# Designing a Helical Binder Against a HigA-Family Antitoxin

The target was a HigA-family addiction module antidote protein from Verrucomicrobiae; the sequence used may be one domain of it. HigA proteins are the antitoxin halves of bacterial toxin–antitoxin pairs.

The site posed a mixed chemical problem. Its nonpolar surface, including Pro7, Leu11, Leu65, Leu69, Phe73 and Leu75, was interleaved with acids (Asp14, Glu15, Asp72) and bases (Arg19, Arg68, Arg80). A short loop, Gly60 to Ser62, lay at one edge. A binder therefore had to cover greasy patches while placing charges near suitable partners.

The starting binder was an 85-residue minibinder that met this site with two helices, called helix 1 and helix 2 below. All structures and all binding effects described here were computed; nothing was measured in the laboratory.

Each mutant was compared with the parent sequence, meaning the best design up to that point. A mutant predicted to improve on it became the new parent sequence. Try to guess each outcome from the mutations and the old contacts before reading on.

Target sequence: MNLKTNPAAGLIHDELEARGIAASRAAEGMHIPRSRLSDIFGGRKGVSVDTALRIERYLGISASLLMRLQADFDLSKATREKGAELKRTIKPLTV

Starting binder sequence: SEEGEKLLKRKAEDAERLGRIAKRGIEVLQDIIEQDDNEELREKGRELAEDVMKELDKIAEENPGVEKEKEEYHEIFREILKKLQ

Backbone model:
């Protein structure tokens, strides 16, 4: 597995692959630019809410699940990479 | 029979679909489990596990033939939830 990126992108890719649907055909069916899916799969873009809703309509994957997978992955990764530095440098607002 | 063969193919496809969804949920949840002392992240993980289980439920509602496979994944997510307590 070479996907060190967004698991929502991974799920979309896996589903298209399992169904034998080319990314270009999927983009056409969802009325989005081909480059949008290419960028999502390549890790250059996240999945927007608009794209998640189109995926849900097209493939039946819950848009809320896609957004949850992405958000929790991003948060977990950022916490691992930046958490200690942010804790050290940013003081919680108190009263 | 043709109907029987079609039903078995649909069962296999939906069982694999359950697995694809579960796999991605597990990847995120294991990354969260590995991070000590982060209660907010653990709460997010518990919510994700429940959402994944709900998505698997939807597939099994559409195809009761995968109920056993769905329950097997539910057991895995229940174990993950214990680790997130």
């Amino acid at each position: 597995m070479n996907l060190k990126t967004n698991p929502a992108a991974g799920l979309i890719h896996d589903e298209l692959e399992a169904r034998g649907i080319a990314a270009s055909r999927a983009a056409e069916g969802m009325h989005i630019p081909r480059s949008r899916l290419s960028d999502i799969f390549g890790g250059r873009k996240g999945v927007s809410v608009d794209t998640a809703l189109r995926i849900e309509r097209y493939l039946g994957i819950s848009a809320s699940l896609l957004m949850r997978l992405q958000a929790d992955f991003d948060l977990s990764k950022a916490t691992r990479e930046k958490g200690a530095e942010l804790k050290r440098t940013i003081k919680p607002l108190t009263v | 029979s043709e109907e029987g063969e079609k039903l078995l193919k649909r069962k296999a496809e939906d069982a694999e679909r359950l697995g694809r969804i579960a796999k991605r949920g597990i990847e995120v949840l294991q990354d969260i489990i590995e991070q000590d002392d982060n209660e907010e992240l653990r709460e997010k993980g518990r919510e994700l596990a429940e959402d994944v289980m709900k998505e698997l439920d939807k597939i099994a509602e559409e195809n009761p033939g995968v109920e056993k496979e769905k329950e097997e994944y539910h057991e895995i997510f229940r174990e993950i939830l214990k680790k997130l307590q």

## R17K, R20W, E55T and K58R

Two mutations fell in helix 1 and two in helix 2. Binder Arg17 sat close to target Arg19, a like charge. Arg20 lay against target Asp14 and Ala18 and formed a salt bridge with Glu15. Glu55 hydrogen-bonded to the backbone of target Ser62 and touched Leu65, while Lys58 only grazed Ser62.

This mutant was predicted to bind much more weakly, so the parent sequence stayed as it was. Trp20 covered target Leu11, Asp14, Glu15 and Ala18 but had no charge to offer the acids. Lys17 made slight contact with Glu15, Leu59 and Gly60, Thr55 kept only Leu65, and Arg58 found no steady partner. Loss of the positive charge at position 20 probably hurt, though the four effects could not be separated.

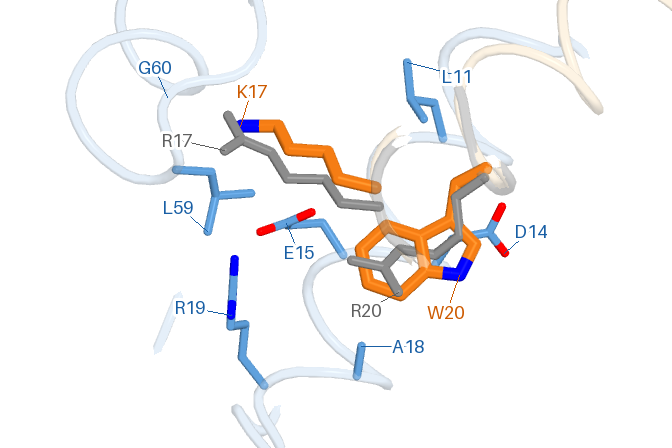
R17K and R20W near target Leu11, Asp14, Glu15, Ala18, Arg19, Leu59 and Gly60, with old side chains in gray, new ones in orange and target residues in blue. Only one of the repeated predictions is pictured each time, with dashes for its possible hydrogen bonds; only those that persist from model to model count as bonds in the text.

## E27I

Binder Glu27, in helix 1, made only slight contact with target Pro7. The mutation exchanged its charge for a branched nonpolar side chain.

Predicted binding was essentially unchanged, and the parent sequence was kept. Ile27 had no steady target contact, while neighboring Lys23 gained a salt bridge with target Asp14. Position 27 probably lay too near the margin for its side chain to matter much.

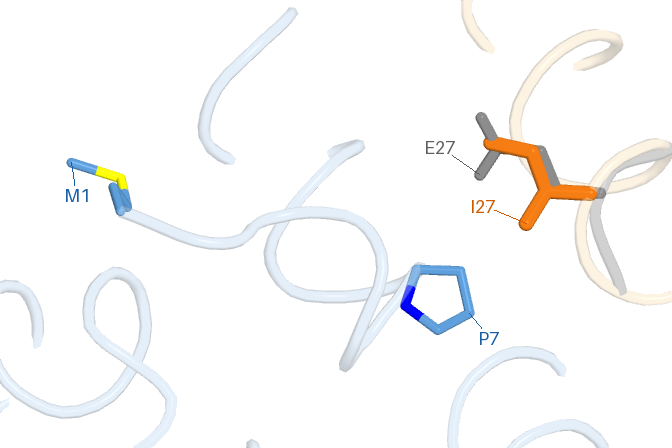
E27I near target Met1 and Pro7.

## E27M, D31N, L41Y and L48H

In helix 1, binder Glu27 touched target Pro7 lightly, and Asp31 hydrogen-bonded to Ser76 and formed a salt bridge with Arg80. In helix 2, Leu41 rested on target Leu75 and Ser76, and Leu48 on Arg68 and Leu69.

The four mutations together were predicted to destabilize the complex strongly, and the parent sequence was retained. The modelled placement of this mutant was not reliable enough to read contacts from. The structure therefore could not show which mutation was responsible.

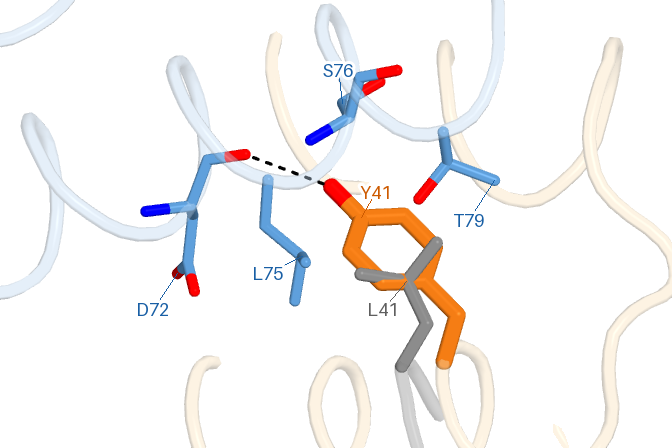
L41Y near target Asp72, Leu75, Ser76 and Thr79.

## K44R

Binder Lys44, in helix 2, came only lightly near target Asp72 and Leu75. The mutation kept the positive charge but changed the group carrying it.

Predicted binding was stronger, and K44R was carried into a new parent sequence. Arg44 lay against both target residues and formed a salt bridge with Asp72, although binder Gln35 lost its hydrogen bond to the backbone of Arg80. Since the charge was the same, the likely advantage was arginine's larger, flatter charged group, which could touch Leu75 and pair with Asp72 at once.

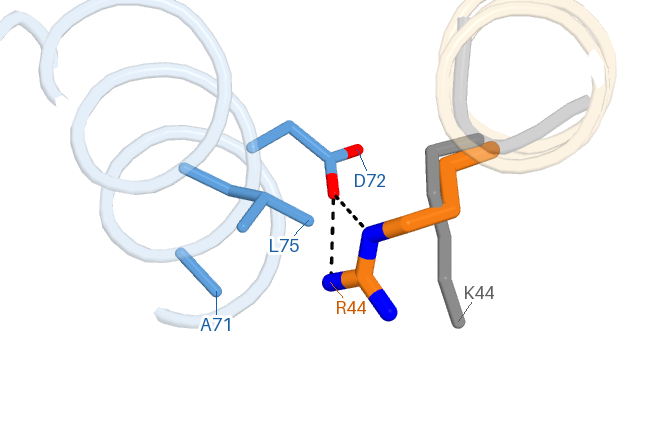
K44R near target Ala71, Asp72 and Leu75.

## R20F, D31L, R44K and L48A

Binder Arg20 paired with target Glu15 and lay beside Asp14 and Ala18. Asp31 bonded to Ser76 and Arg80, Arg44 held Asp72 and Leu75, and Leu48 covered Arg68 and Leu69.

Predicted binding was greatly reduced, and the parent sequence did not change. Phe20 still touched Asp14, Glu15 and Ala18, but without a charge. Leu31 moved onto Phe73, Lys44 kept only Leu75, and Ala48 retained no more than a light touch on Asp72. Binder Arg17 gained a salt bridge with Glu15 and hydrogen bonds to the backbone of Leu59 and Gly60, while Glu55 let go of Ser62. The combined loss of charge pairing and nonpolar bulk was a plausible cause, but no single mutation could be blamed.

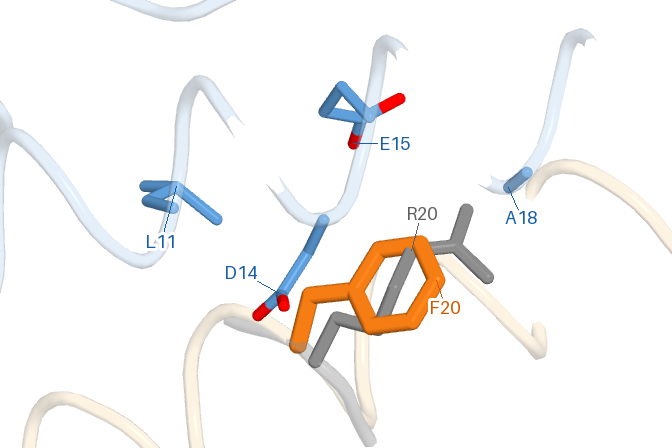
R20F near target Leu11, Asp14, Glu15 and Ala18.

## L48Y

Binder Leu48 sat in helix 2 against target Arg68 and Leu69. This mutation, made alone, put a larger aromatic side chain with a polar hydroxyl in its place.

The mutant was predicted to bind far more weakly, so Leu48 remained in the parent sequence. No dependable arrangement of the complex emerged, leaving no contacts to compare. Tyrosine may simply have been too large for the space leucine filled, but the model could not confirm this.

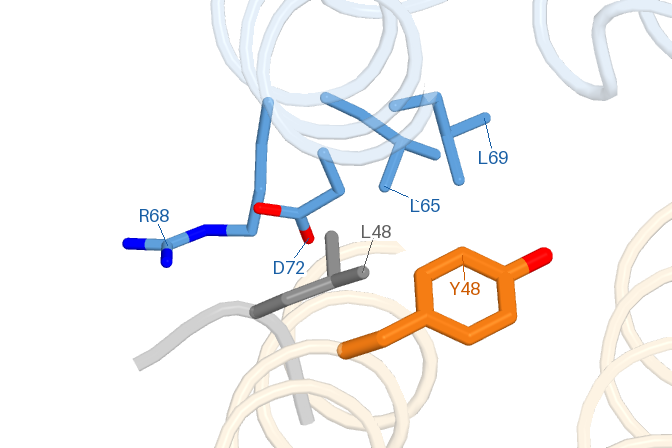
L48Y near target Leu65, Arg68, Leu69 and Asp72.

## E27Q

Binder Glu27, still only grazing target Pro7 from helix 1, was changed to its uncharged, similarly sized relative.

Predicted binding was unchanged to within a small margin, and the parent sequence stayed in place. Gln27 hydrogen-bonded to the backbone of target Leu3 and lay against Pro7, and Lys23 again gained a salt bridge with Asp14. The extra bonds brought no predicted benefit, perhaps because polar groups at an interface edge can bond to water instead.

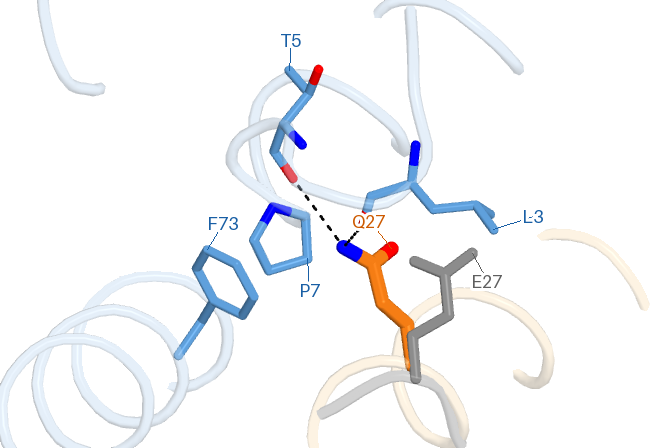
E27Q near target Leu3, Thr5, Pro7 and Phe73.

## R17K, V28I, L41E and R44L

In helix 1, binder Arg17 was close to target Arg19, and Val28 touched Pro7, Asp72 and Phe73. In helix 2, Leu41 rested on Leu75 and Ser76, and Arg44 paired with Asp72 while covering Leu75.

This combination was predicted to destabilize the complex severely; the parent sequence was kept. The binder shifted on the target. Lys17 hydrogen-bonded to the backbone of Leu59 and Gly60 but stayed near Arg19, and Ile28 kept only Pro7. Glu41 moved to Met1, bonding to its backbone, and Leu44 touched Met1, Leu75 and Ser76. Asp31 lost both Ser76 and Arg80, and binder Glu47 ended up near Asp72, a like charge. Removing the positive partner of Asp72 probably contributed, but the shift blurred the individual effects.

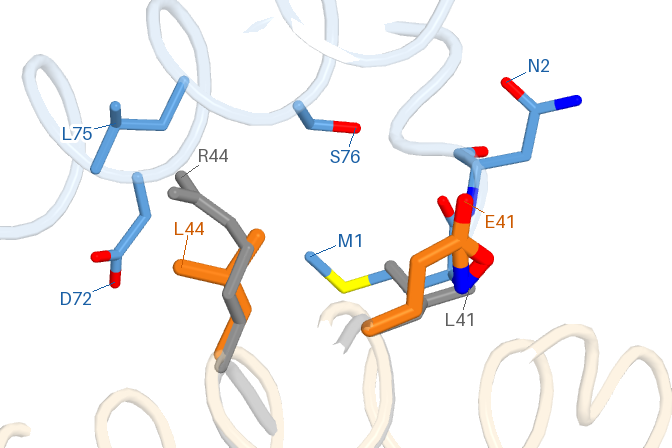
R44L and L41E near target Met1, Asn2, Asp72, Leu75 and Ser76, with the old binder laid onto the new pose.

## K58R

Binder Lys58, in helix 2, just reached target Ser62 in the edge loop. The mutation exchanged one positive side chain for another.

Predicted binding was about the same, and the parent sequence was not altered. Arg58 skimmed Gly60 and Ser62, while nearby Glu55 lost its contact with Ser62 and its hydrogen bond to that residue's backbone. With the charge conserved and no strong contact made, little change was perhaps to be expected.

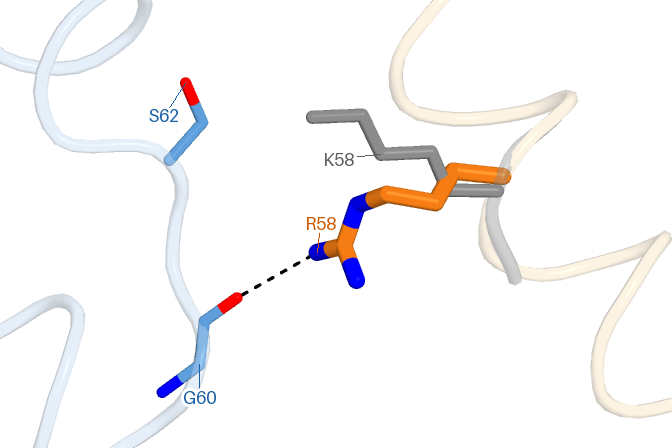
K58R near target Gly60 and Ser62.

## E16G, R24Y, E27Q and D31L

All four mutations lay in helix 1. Binder Glu16 had no steady target contact, and Glu27 only brushed Pro7. Arg24 covered target Pro7, Gly10, Leu11 and Leu69 and formed a salt bridge with Asp14. Asp31 hydrogen-bonded to Ser76 and paired with Arg80.

The mutant was predicted to bind more tightly, and all four mutations passed into the new parent sequence. Tyr24 lay against Pro7, Gly10, Leu11 and Asp14, with hydrogen bonds to Asp14 and to the backbone of Gly10. Leu31 met Phe73, while Gly16 and Gln27 had no steady contacts. Binder Lys23 now paired with Asp14 and Glu34 with Arg80, and Arg20 also touched Glu15. The gain may have come from adding nonpolar contact while neighbors took over the charge pairing, but the group's effect could not be divided among its members.

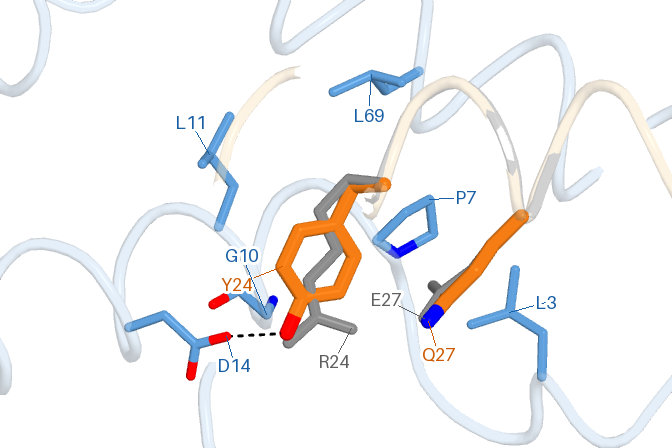
R24Y and E27Q near target Leu3, Pro7, Gly10, Leu11, Asp14 and Leu69.

## L41F, R44Q, E47P and V52R

These mutations all fell in helix 2. Binder Leu41 touched target Leu75 and Ser76, Arg44 paired with Asp72, Glu47 formed a salt bridge with Arg68, and Val52 lightly met Leu65.

Predicted binding was far weaker, leaving the parent sequence as before. Phe41 kept both of its predecessor's contacts, but Gln44 only skimmed Leu75 and Pro47 touched nothing steadily. Arg52 reached Leu65, Leu69 and Asp72, though it also sat near Arg68, a like charge. In helix 1, Ile21 lost Leu11 and Arg20 lost Ala18. Proline commonly disrupts a helix, which may have disturbed the whole surface, but the other three mutations could also have contributed.

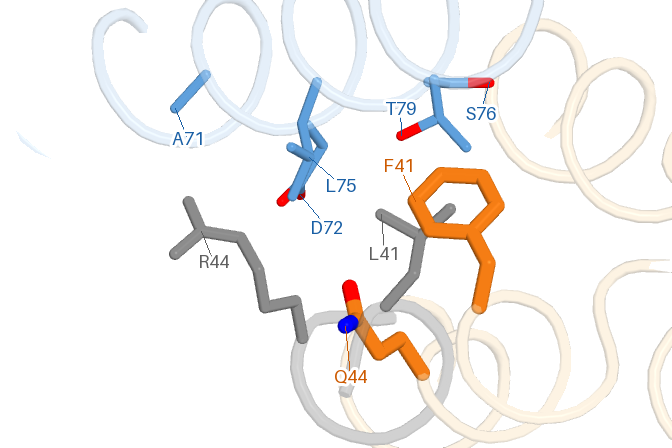
L41F and R44Q near target Ala71, Asp72, Leu75, Ser76 and Thr79.

## K23R

Binder Lys23, in helix 1, formed a salt bridge with target Asp14. The mutation preserved its positive charge.

The predicted binding did not change appreciably, and lysine stayed in the parent sequence. Arg23 made only a light contact with Asp14, and Arg20 lost its contact with Ala18. The salt bridge was perhaps dispensable because binder Tyr24 also engaged Asp14.

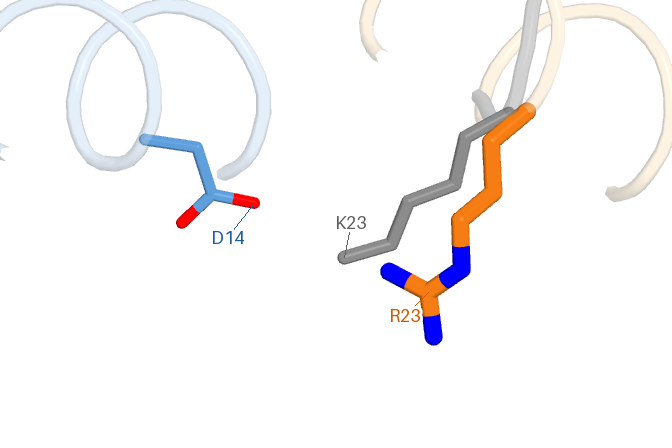
K23R near target Asp14.

## L31E, L41Y, D51A and V52I

Binder Leu31, in helix 1, touched target Phe73. In helix 2, Leu41 lay on Leu75 and Ser76, Asp51 contacted Arg68 and formed a salt bridge with it, and Val52 lightly met Leu65.

This mutant was predicted to bind more weakly, and the parent sequence was retained. Glu31 turned to Ser76 and paired with Arg80, and Tyr41 hydrogen-bonded to Thr79. Ala51 touched Arg68 without a charge, Ile52 behaved much like valine, and binder Glu47 lost its own salt bridge with Arg68. Exchanging nonpolar contact with Phe73 for a charged group may have been costly, though the mutations were not tested apart.

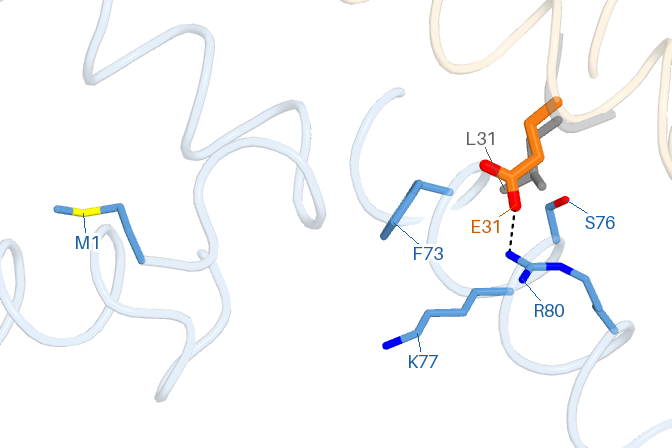
L31E near target Met1, Phe73, Ser76, Lys77 and Arg80.

## Q35M

Binder Gln35, in the loop between the helices, hydrogen-bonded to target Ser76 and its backbone and lay against Arg80. The mutation replaced a polar side chain with a flexible nonpolar one.

Predicted binding was unchanged, and glutamine remained in the parent sequence. Met35 touched Ser76, Thr79 and Arg80, and binder Leu41 also reached Thr79, while Glu55 lost its contact with Ser62. Wider nonpolar contact may have made up for the missing hydrogen bonds.

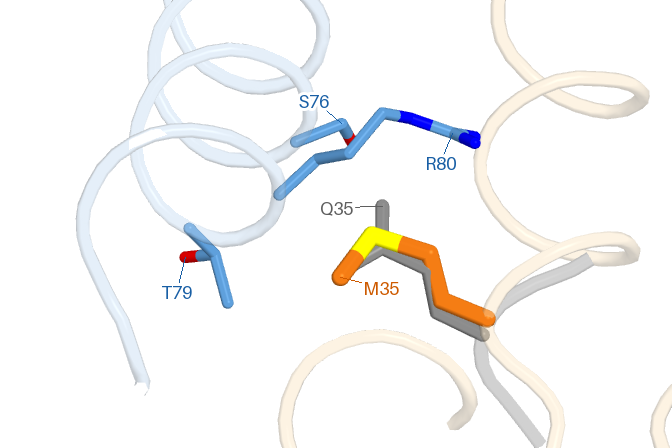
Q35M near target Ser76, Thr79 and Arg80.

## Y24F

Binder Tyr24, in helix 1, lay against target Pro7, Gly10, Leu11 and Asp14, with hydrogen bonds to Asp14 and to the backbone of Gly10. The mutation removed only the hydroxyl.

Little difference in predicted binding resulted, so the parent sequence kept tyrosine. Phe24 touched the same four residues without either hydrogen bond. This suggested that the aromatic ring mattered more here than the hydroxyl.

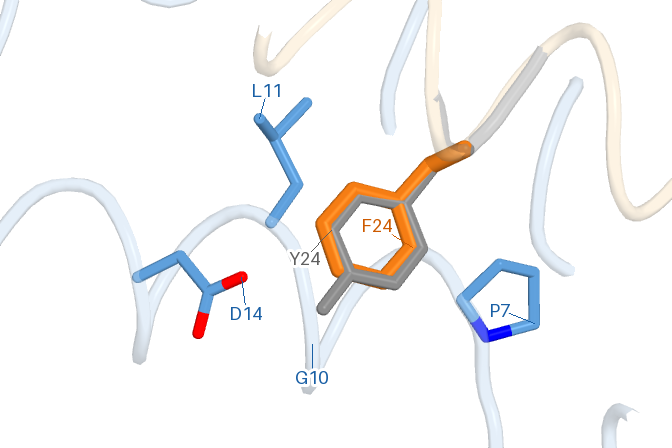
Y24F near target Pro7, Gly10, Leu11 and Asp14.

## V28K

Binder Val28 sat in helix 1 against target Pro7, Asp72 and Phe73. The mutation introduced a long, positively charged side chain.

Predicted binding was sharply reduced, and valine stayed in the parent sequence. Lys28 hydrogen-bonded to Ser76 but gave up all three earlier contacts. Nearby, Leu31 lost Phe73, Glu34 lost Arg80, and Gln35 lost its bond to the backbone of Ser76. A charged side chain was probably a poor replacement for valine beside Pro7 and Phe73, even with Asp72 close by.

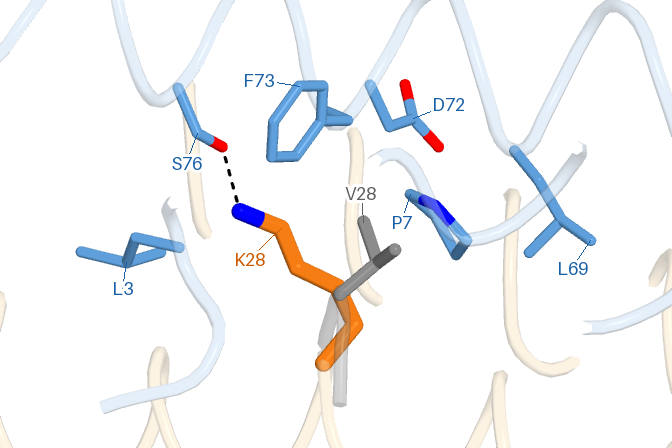
V28K near target Leu3, Pro7, Leu69, Asp72, Phe73 and Ser76.

## Q27H, E34L, E47Y and D51N

Binder Gln27, in helix 1, had no steady target contact, and Glu34 formed a salt bridge with Arg80. In helix 2, Glu47 and Asp51 both paired with target Arg68, and Asp51 also lay against it.

Taken together, the mutations left predicted binding about the same, and the parent sequence was not replaced. Tyr47 lay against Arg68, whereas His27, Leu34 and Asn51 had no steady contacts. Glu55 exchanged its bond to the backbone of Ser62 for one to the side chain. Three salt bridges had gone without a net predicted loss, perhaps because such pairs are worth little where water can reach them.

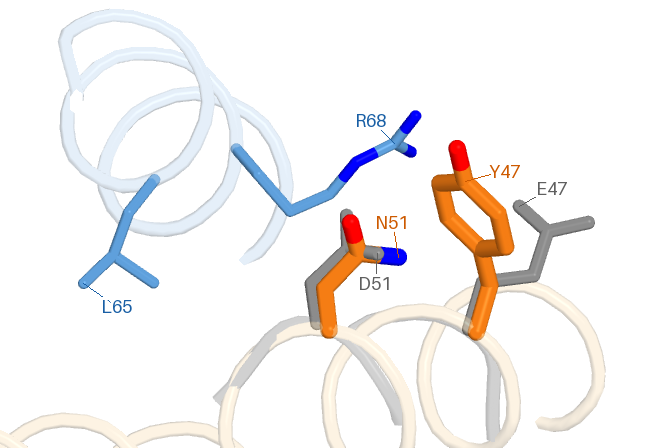
D51N and E47Y near target Leu65 and Arg68.

## I21V

Binder Ile21, in helix 1, rested on target Leu11. The mutation shortened the side chain slightly while keeping it branched and nonpolar.

Predicted binding held steady, and the parent sequence stood. Val21 still covered Leu11, and binder Glu55 and Lys58 each gained a hydrogen bond to Ser62. The conserved nonpolar character probably explained the small effect.

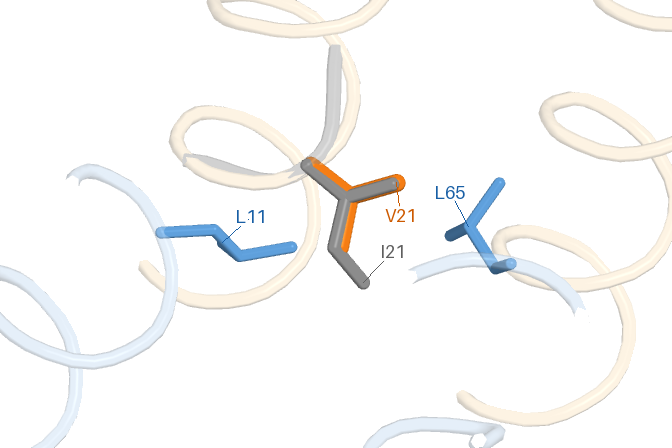
I21V near target Leu11 and Leu65.

## The final design

The best design overall was the parent sequence that combined K44R with E16G, R24Y, E27Q and D31L. It was predicted to bind more tightly than the starting binder.

Final binder sequence: SEEGEKLLKRKAEDAGRLGRIAKYGIQVLQLIIEQDDNEELRERGRELAEDVMKELDKIAEENPGVEKEKEEYHEIFREILKKLQ

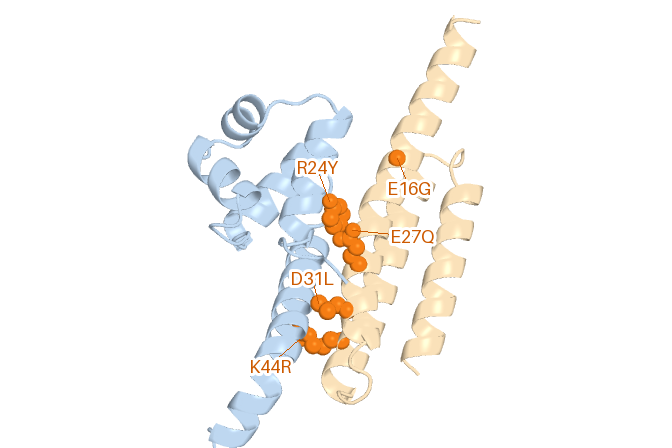
The whole final complex, with the target in pale blue, the binder in pale orange and the side chains that differ from the start shown as orange spheres.

## What this target wants from a binder

The predictions favored a nonpolar center with well-chosen charges around it. The clearest evidence came from single mutations. Position 28 needed a compact nonpolar side chain such as valine beside Pro7 and Phe73, and lysine there was strongly disfavored. Position 48 favored leucine against Arg68 and Leu69, and tyrosine was strongly disfavored. Position 44 favored arginine over lysine, because arginine both paired with Asp72 and covered Leu75.

Position 24 suited an aromatic ring over Pro7, Gly10 and Leu11, with or without a hydroxyl. Position 21 accepted isoleucine or valine against Leu11.

Other lessons were less certain because mutations came together. Arginine at position 20, near Asp14 and Glu15, looked worth keeping, since both mutants with an uncharged aromatic there were predicted to be much weaker. Leucine at position 31 appeared in the improved design, facing Phe73, but also in a much weaker combination. Leucine at position 41 was a sensible default against Leu75, though its replacements were never tested alone.

The edges were more forgiving. Positions 23, 27, 35 and 58 tolerated the single changes tried, and the salt bridges from positions 34, 47 and 51 could be lost together without a predicted penalty. The predictions therefore favored protecting the nonpolar contacts and the Arg44–Asp72 pair first, and avoiding charge at position 28 or extra bulk at position 48. Proline within helix 2 also looked unwise, though it was tried only alongside other mutations.